# Reading the interface between a minibinder and RsfS

The binder covers a surface of ribosomal silencing factor RsfS, from Planctomycetota, where strands bearing aromatic side chains meet a tyrosine-rich helix and loops dotted with acidic residues. The binder has 64 residues and lays two helices across this surface.

Target sequence: MTSKQNTKAKQFALGVAKLARERHCTDIVVMDLTGISPATDYFVIATGTSDRQMRALADEICQDAKKQGAQRFGRAGYEQARWILLDFVEVVIHIFDTEYRDYYDLELLWGDAERLTIDY

Starting binder sequence: MSRREEILKEMIEQLESFAEKYKSLAEKYYNGGFKSDKDRRRYERFFMKYILTLIYKKKVEKKL

Co-folded model of the target and the binder:
């Protein structure tokens, strides 16, 4: 087993992206930060369509994580539903409304990171 | 205040909240004495998340 790739975290991140697409999020990106960022291995970034949809998606992600034994270490922004963060350490999920997505450019700071292909 | 300024200020407040949460997590694992290599990696991860959150917060502040 190699330490270069976190297969469990990668599969979780890709599963979250697939769920976000199924729930009609747009502009979905999965970034592979392994070997690039000391803070996390994968970002999942999505744009939601409404506060209800964003909260529902966050709830589903947390339920799926629990089934897989993935511990959630952080949840922020859930009530306002403008920018929801879900932190599972090796995977961090950002769900934005459209206005906030226009000003979020952290994915540009990691411009060298591989964008994973999402199998819908 | 413009809509743009409102959003940027709200994002800064959110980033402050993220940073405080990550700081508390890092302190928790540091004070726990690194019972395992996994605990040490979690400290390092949360500390770096804290630092990167502050760096990004400063970048957002410059947009104001």
């Amino acid at each position: 087993m190699t330490s270069k790739q976190n297969t469990k975290a990668k599969q979780f991140a890709l599963g979250v992206a697939k769920l976000a697409r199924e729930r009609h999020c747009t502009d979905i990106v999965v970034m592979d930060l392994t070997g690039i960022s000391p803070a996390t291995d994968y970002f999942v970034i999505a744009t939601g369509t409404s506060d209800r949809q964003m909260r529902a998606l966050a709830d589903e992600i947390c339920q799926d994580a629990k089934k897989q034994g993935a511990q959630r270490f952080g949840r922020a922004g859930y009530e306002q539903a403008r920018w929801i963060l879900l932190d599972f350490v090796e995977v961090v999920i950002h769900i934005f409304d459209t206005e906030y997505r226009d000003y979020y450019d952290l994915e540009l700071l990691w411009g060298d990171a591989e964008r994973l292909t999402i199998d819908y | 205040m413009s809509r743009r300024e409102e959003i940027l200020k709200e994002m800064i407040e959110q980033l402050e909240s993220f940073a405080e949460k990550y700081k508390s997590l890092a302190e928790k694992y540091y004070n726990g004495g690194f019972k395992s290599d996994k605990d040490r990696r979690r400290y390092e991860r949360f500390f770096m998340k804290y630092i990167l959150t502050l760096i990004y917060k400063k970048k957002v502040e410059k947009k104001l």

All structures and outcomes here are computed, and none is confirmed by experiment. Each candidate is made from the running best, initially the starting design, and its substitutions carry forward only where stated.

## 1. Position 7

Serine goes in place of Ile7, which rests against target Glu99, Tyr100 and Tyr103 from the first helix. The predicted effect on binding is strongly unfavorable. The binder shifts, and Ser7 only grazes target Gln80. A small polar side chain probably cannot replace isoleucine's nonpolar packing against the tyrosines.

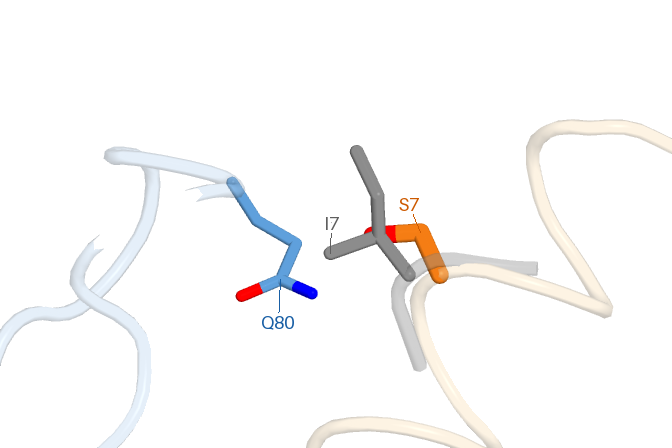
Serine (orange) in place of Ile7 (gray) near target Gln80 (blue), with the old binder laid onto the new pose. Dashes in these pictures mark polar contacts in a single prediction; the discussion ignores those that don't recur across predictions.

## 2. Positions 3, 11 and 15

This candidate has glutamate in place of Arg3, isoleucine in place of Met11 and alanine in place of Leu15. Arg3 pairs with target Glu99, Met11 nestles among target Trp83, Tyr100, Tyr103 and Tyr104, and Leu15 meets that same tryptophan. The variant is predicted to bind less tightly than the running best. Glu3 faces a like charge, and Ile11 loses Trp83 and Tyr104, while Ala15 keeps its contact. Both repulsion and poorer packing may contribute.

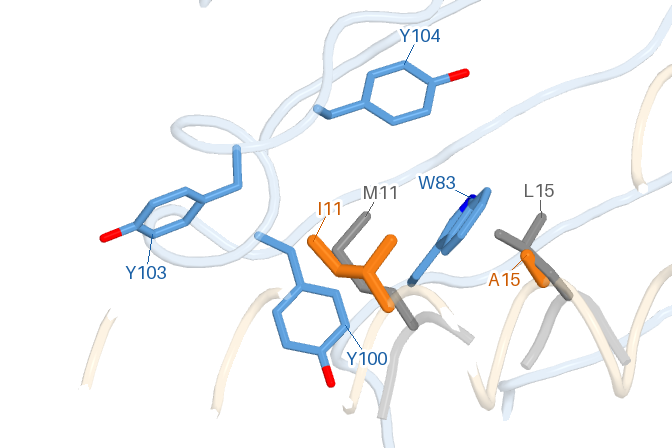
Isoleucine in place of Met11 and alanine in place of Leu15, with target Trp83, Tyr100, Tyr103 and Tyr104.

## 3. Position 45

Histidine goes in place of Arg45, a second-helix residue that touches target Ala39 and Val89 and forms a salt bridge with target Asp41. The variant loses much of its predicted affinity. His45 keeps both packing partners but lacks the salt bridge, suggesting that arginine's reach and charge matter.

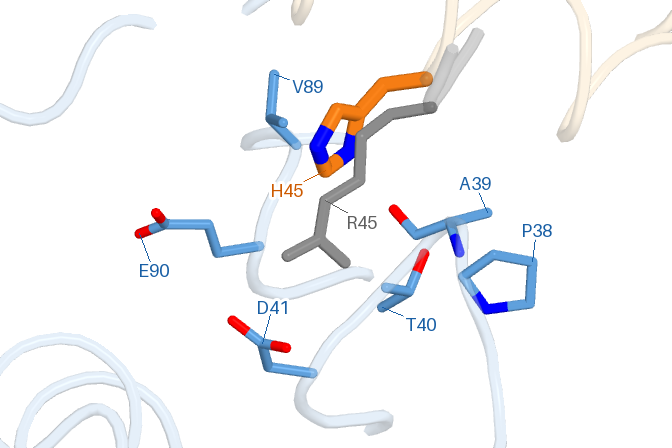
Histidine in place of Arg45, near target Ala39, Asp41 and Val89.

## 4. Position 11

Phenylalanine goes in place of Met11, within the target's cluster of Trp83 and tyrosines. The variant behaves in the model as the equal of the running best. Phe11 retains methionine's partners and adds target Phe96, so the pocket seems to accept a ring without rewarding it.

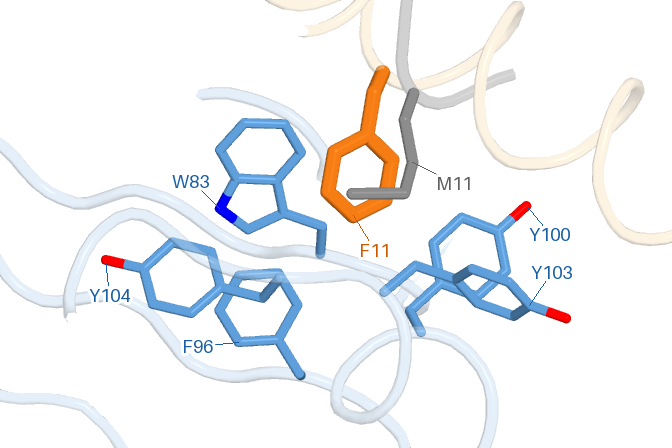
Phenylalanine in place of Met11, among target Trp83, Phe96, Tyr100, Tyr103 and Tyr104.

## 5. Position 42

Glutamine goes in place of Arg42, which lies against target Phe73. The variant is predicted to bind worse. Gln42 makes no lasting contact, probably because it is too short to cover the ring as arginine does.

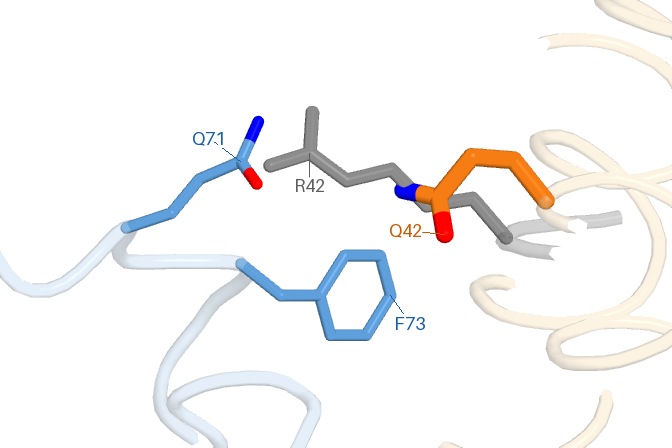
Glutamine in place of Arg42, with target Gln71 and Phe73.

## 6. Positions 3, 21 and 56

Aspartate goes in place of Arg3, tyrosine in place of Lys21 and leucine in place of Tyr56. Arg3 pairs with target Glu99, Lys21 hydrogen-bonds to the backbone of target Arg75, and Tyr56 hydrogen-bonds to target Asp105. The computed effect is unfavorable. Tyr21 finds the backbone of target Phe73 and Gly74, but Asp3 has no partner and Leu56 loses the hydrogen bonds. The losses plausibly outweigh the gain.

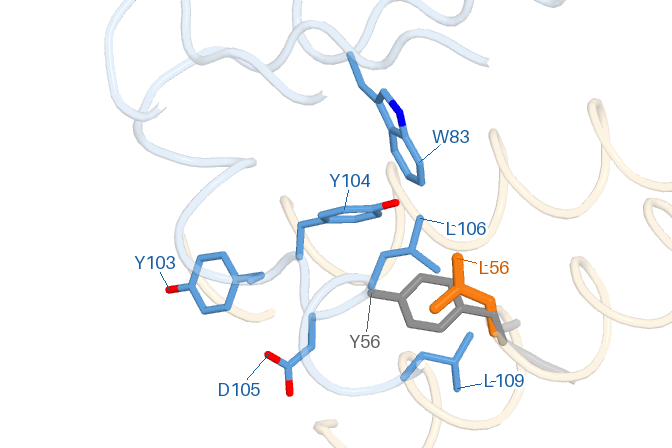
Leucine in place of Tyr56, near target Tyr104, Asp105 and Leu106.

## 7. Positions 25, 46 and 63

Arginine goes in place of Leu25, proline in place of Phe46 and leucine in place of Lys63. Leu25 skims target Phe73, Phe46 sits against target Phe73 and Val89, and Lys63 pairs with target Asp105. The variant is predicted to bind far less tightly. Arg25 now meets Phe73, but the phenylalanine's packing and the salt bridge disappear. Proline may also distort the second helix, though these effects cannot be separated.

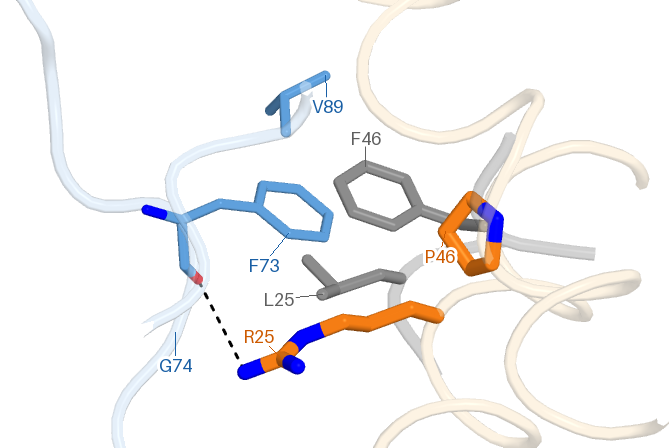
Proline in place of Phe46 and arginine in place of Leu25, with target Phe73, Gly74 and Val89.

## 8. Position 41

Glutamate goes in place of the binder's Arg41, which has no regular partner on the target. The variant gains predicted affinity and becomes the running best. Glu41 lies near the like charge of target Glu90, while binder Lys49 trades a hydrogen bond with target Ala39 for one with Thr40. These contacts do not readily explain the gain.

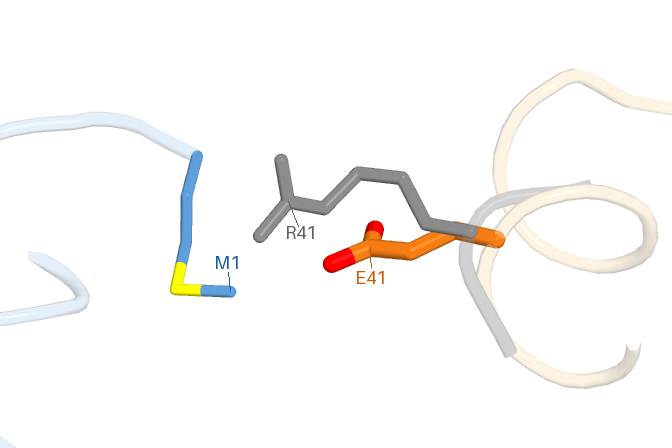
Glutamate in place of Arg41, with target Met1.

## 9. Positions 3, 8 and 42

Prolines go in place of Arg3, Leu8 and Arg42, which respectively pair with target Glu99, brush target Tyr103 and cover target Phe73. The variant is modelled as a severely compromised binder. The pose shifts, Pro3 and Pro42 find no partners, and binder Ile7 leaves its site. Proline lacks a backbone amide hydrogen, so weakened helices may compound the lost contacts.

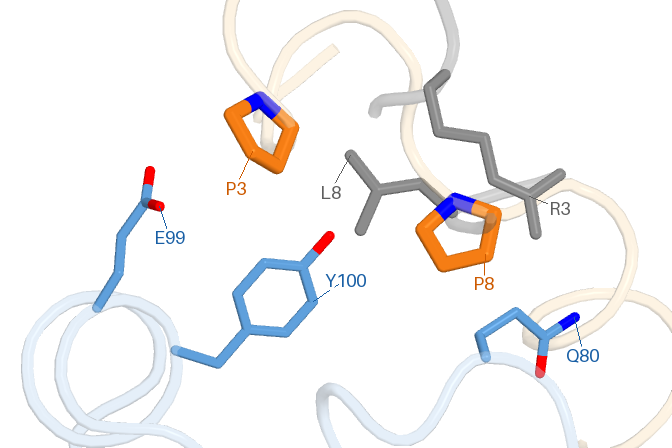
Prolines in place of Arg3 and Leu8 near target Gln80, Glu99 and Tyr100, with the old binder laid onto the new pose.

## 10. Position 38

Arginine goes in place of Lys38, which only just reaches target Gln5 and Glu90. The variant is predicted to bind about as well. Arg38 makes no stable contact, consistent with a peripheral position whose charge is unchanged.

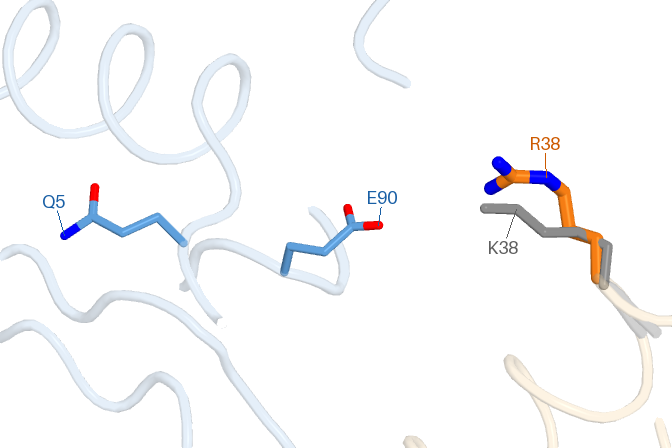
Arginine in place of Lys38, with target Gln5 and Glu90.

## 11. Positions 18, 38 and 60

Glutamate goes in place of Phe18, arginine in place of Lys38 and methionine in place of Val60. Phe18 covers target Ala76, Trp83 and Leu85, whereas the other two make little or no contact. The predicted effect is favorable, and all three substitutions join the running best. Glu18 keeps Ala76 and Trp83, Arg38 remains free, and Met60 reaches target Tyr104. That added packing is a plausible cause, since Arg38 alone changes little, but no candidate separates Met60 from Glu18.

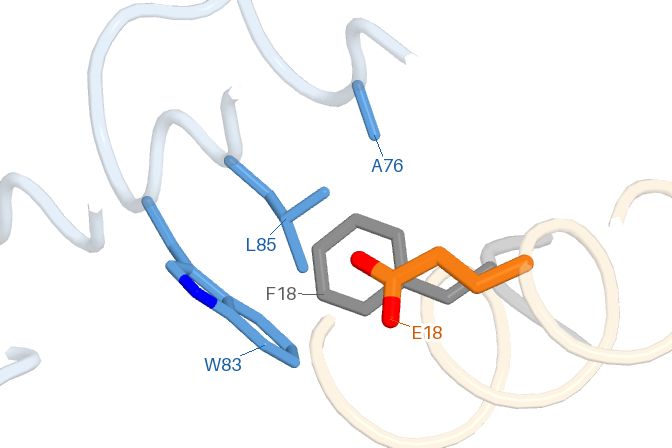
Glutamate in place of Phe18, with target Ala76, Trp83 and Leu85.

## 12. Position 4

Lysine goes in place of Arg4, which leans on target Tyr103. The variant is expected to bind about as tightly as the running best. Lys4 keeps the contact, so either long, basic side chain appears to serve.

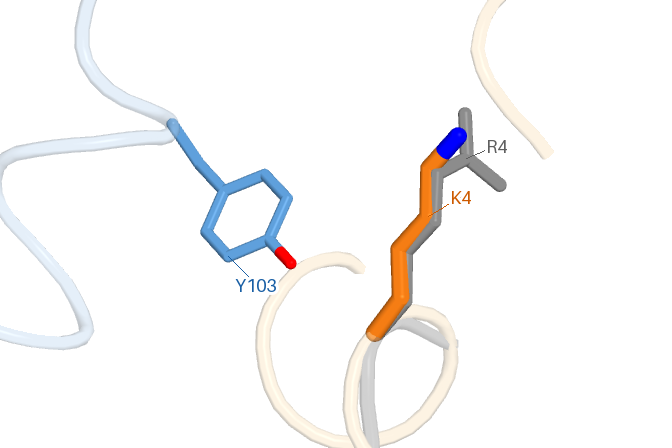
Lysine in place of Arg4, beside target Tyr103.

## 13. Position 11

Isoleucine goes in place of Met11, this time alone, amid target Trp83, Tyr100, Tyr103 and Tyr104. Predicted affinity falls sharply. The binder cannot be placed reliably, so its new contacts are unknown. Isoleucine branches next to the backbone and may fit poorly where methionine and phenylalanine both work. Candidate 2 suffers less with the same substitution, so context apparently matters.

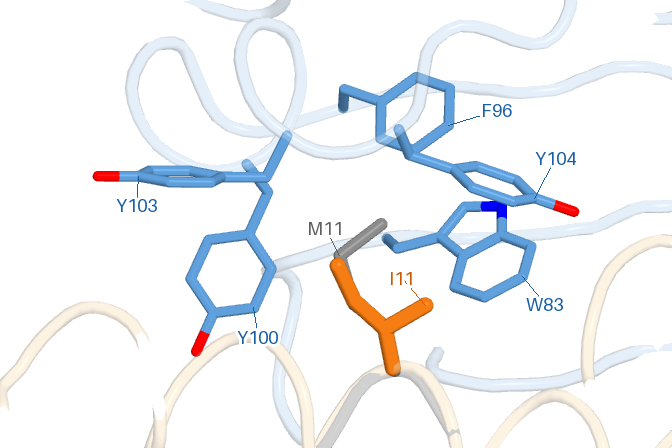
Isoleucine in place of Met11, laid onto the earlier pose among target Trp83, Phe96, Tyr100, Tyr103 and Tyr104.

## 14. Position 21

Methionine goes in place of Lys21, which now only grazes target Arg75. The variant is modelled as equivalent to the running best. Met21 settles against target Gly74, a contact that seems to add little.

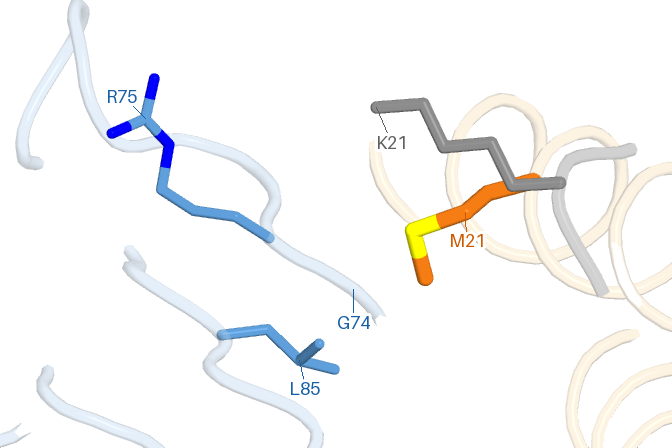
Methionine in place of Lys21, with target Gly74, Arg75 and Leu85.

## 15. Positions 11, 50 and 52

Isoleucine goes in place of Met11, alanine in place of Tyr50 and phenylalanine in place of Leu52. Met11 fills the aromatic pocket, Tyr50 has no consistent partner, and Leu52 touches target Trp110. The variant is predicted to bind far worse. No trustworthy pose emerges. Ile11 could account for the loss, given its effect alone.

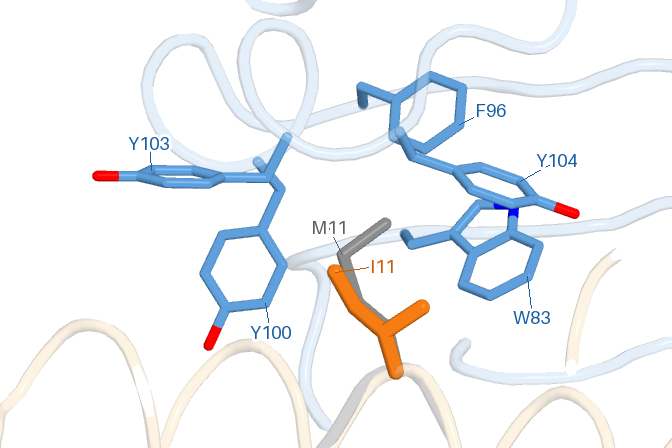
Isoleucine in place of Met11, with this variant laid onto the earlier pose near target Trp83, Tyr100 and Tyr103.

## 16. Positions 4, 17 and 19

Lysine goes in place of Arg4, tyrosine in place of Ser17 and isoleucine in place of Ala19. Of the old residues, only Arg4 holds a contact, with target Tyr103. The prediction shows no appreciable effect. Lys4 keeps that contact and Ile19 makes none. Tyr17 gains target Ala76 as binder Glu18 loses it, perhaps an even exchange.

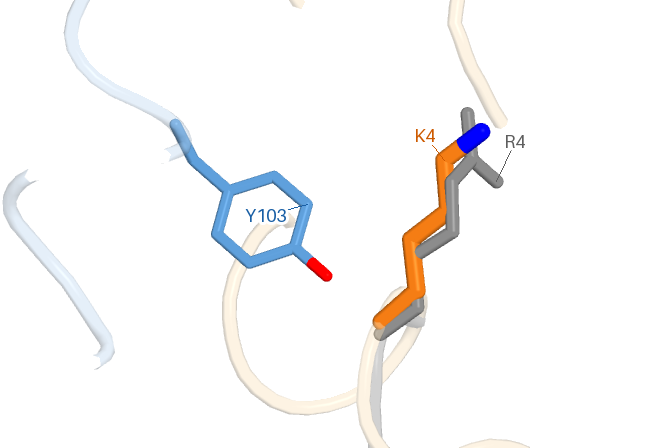
Lysine in place of Arg4, with target Tyr103.

## 17. Positions 4, 46 and 48

Alanine goes in place of Arg4, isoleucine in place of Phe46 and histidine in place of Met48. Arg4 meets target Tyr103, Phe46 meets target Phe73 and Val89, and Met48 covers target Pro38 and Ala39. The variant is predicted to bind much less tightly. Its pose is too uncertain to interpret. Disturbing three packing sites together may be responsible, but no single substitution can be blamed.

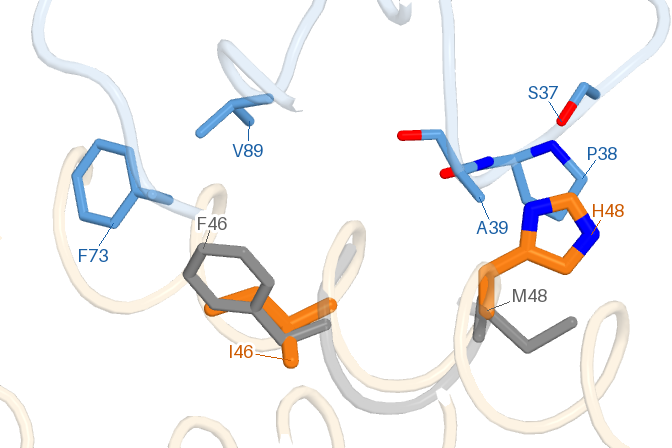
Histidine in place of Met48 and isoleucine in place of Phe46, laid onto the earlier pose near target Pro38, Ala39, Phe73 and Val89.

## 18. Position 52

Phenylalanine goes in place of Leu52, beside target Trp110. The variant keeps its predicted affinity. Phe52 adds target Pro38 and Ala39, while binder Arg45 loses Ala39 and binder Lys59 loses target Leu109. The gains and losses may cancel.

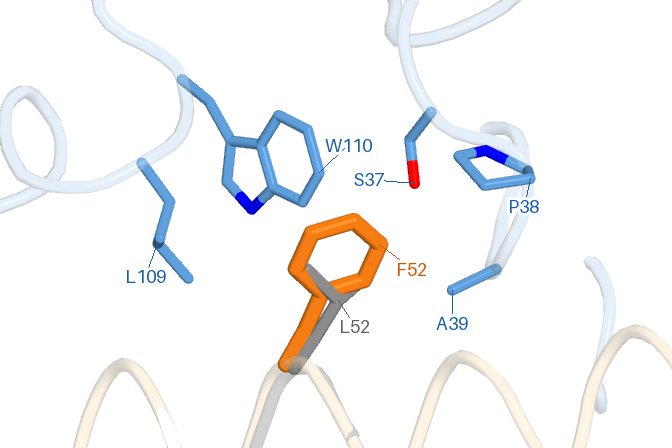
Phenylalanine in place of Leu52, near target Pro38, Ala39 and Trp110.

## The overall best and what RsfS wants

The overall best is candidate 11, with glutamate in place of both Phe18 and Arg41, arginine in place of Lys38 and methionine in place of Val60. It is predicted to bind far better than the start, with a confidently modelled interface.

Final sequence: MSRREEILKEMIEQLESEAEKYKSLAEKYYNGGFKSDRDRERYERFFMKYILTLIYKKKMEKKL

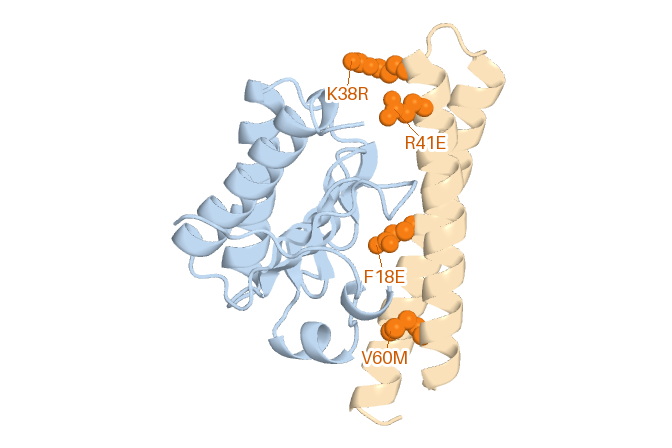
The final complex, with the target pale blue, the binder pale orange and the side chains that differ from the start as orange spheres.

On the binder's first helix, the predictions favor nonpolar side chains against the target's aromatic cluster: isoleucine at position 7, and methionine or phenylalanine at 11. Position 4 accepts arginine or lysine, and 21 accepts lysine or methionine.

On the second helix, they favor arginine at 42 against target Phe73 and at 45 beside target Asp41. Position 52 takes leucine or phenylalanine. Glutamate is preferred to arginine at 41, for unclear reasons. Binder Phe46, Met48, Tyr56 and Met60 look useful, although the evidence comes only from combined substitutions. Binder Lys49 pairs with target Asp87 but is never varied.

The predictions argue against serine at 7, isoleucine at 11, shorter replacements for the arginines at 42 and 45, and probably prolines within either helix. They also show that an added contact need not improve a design.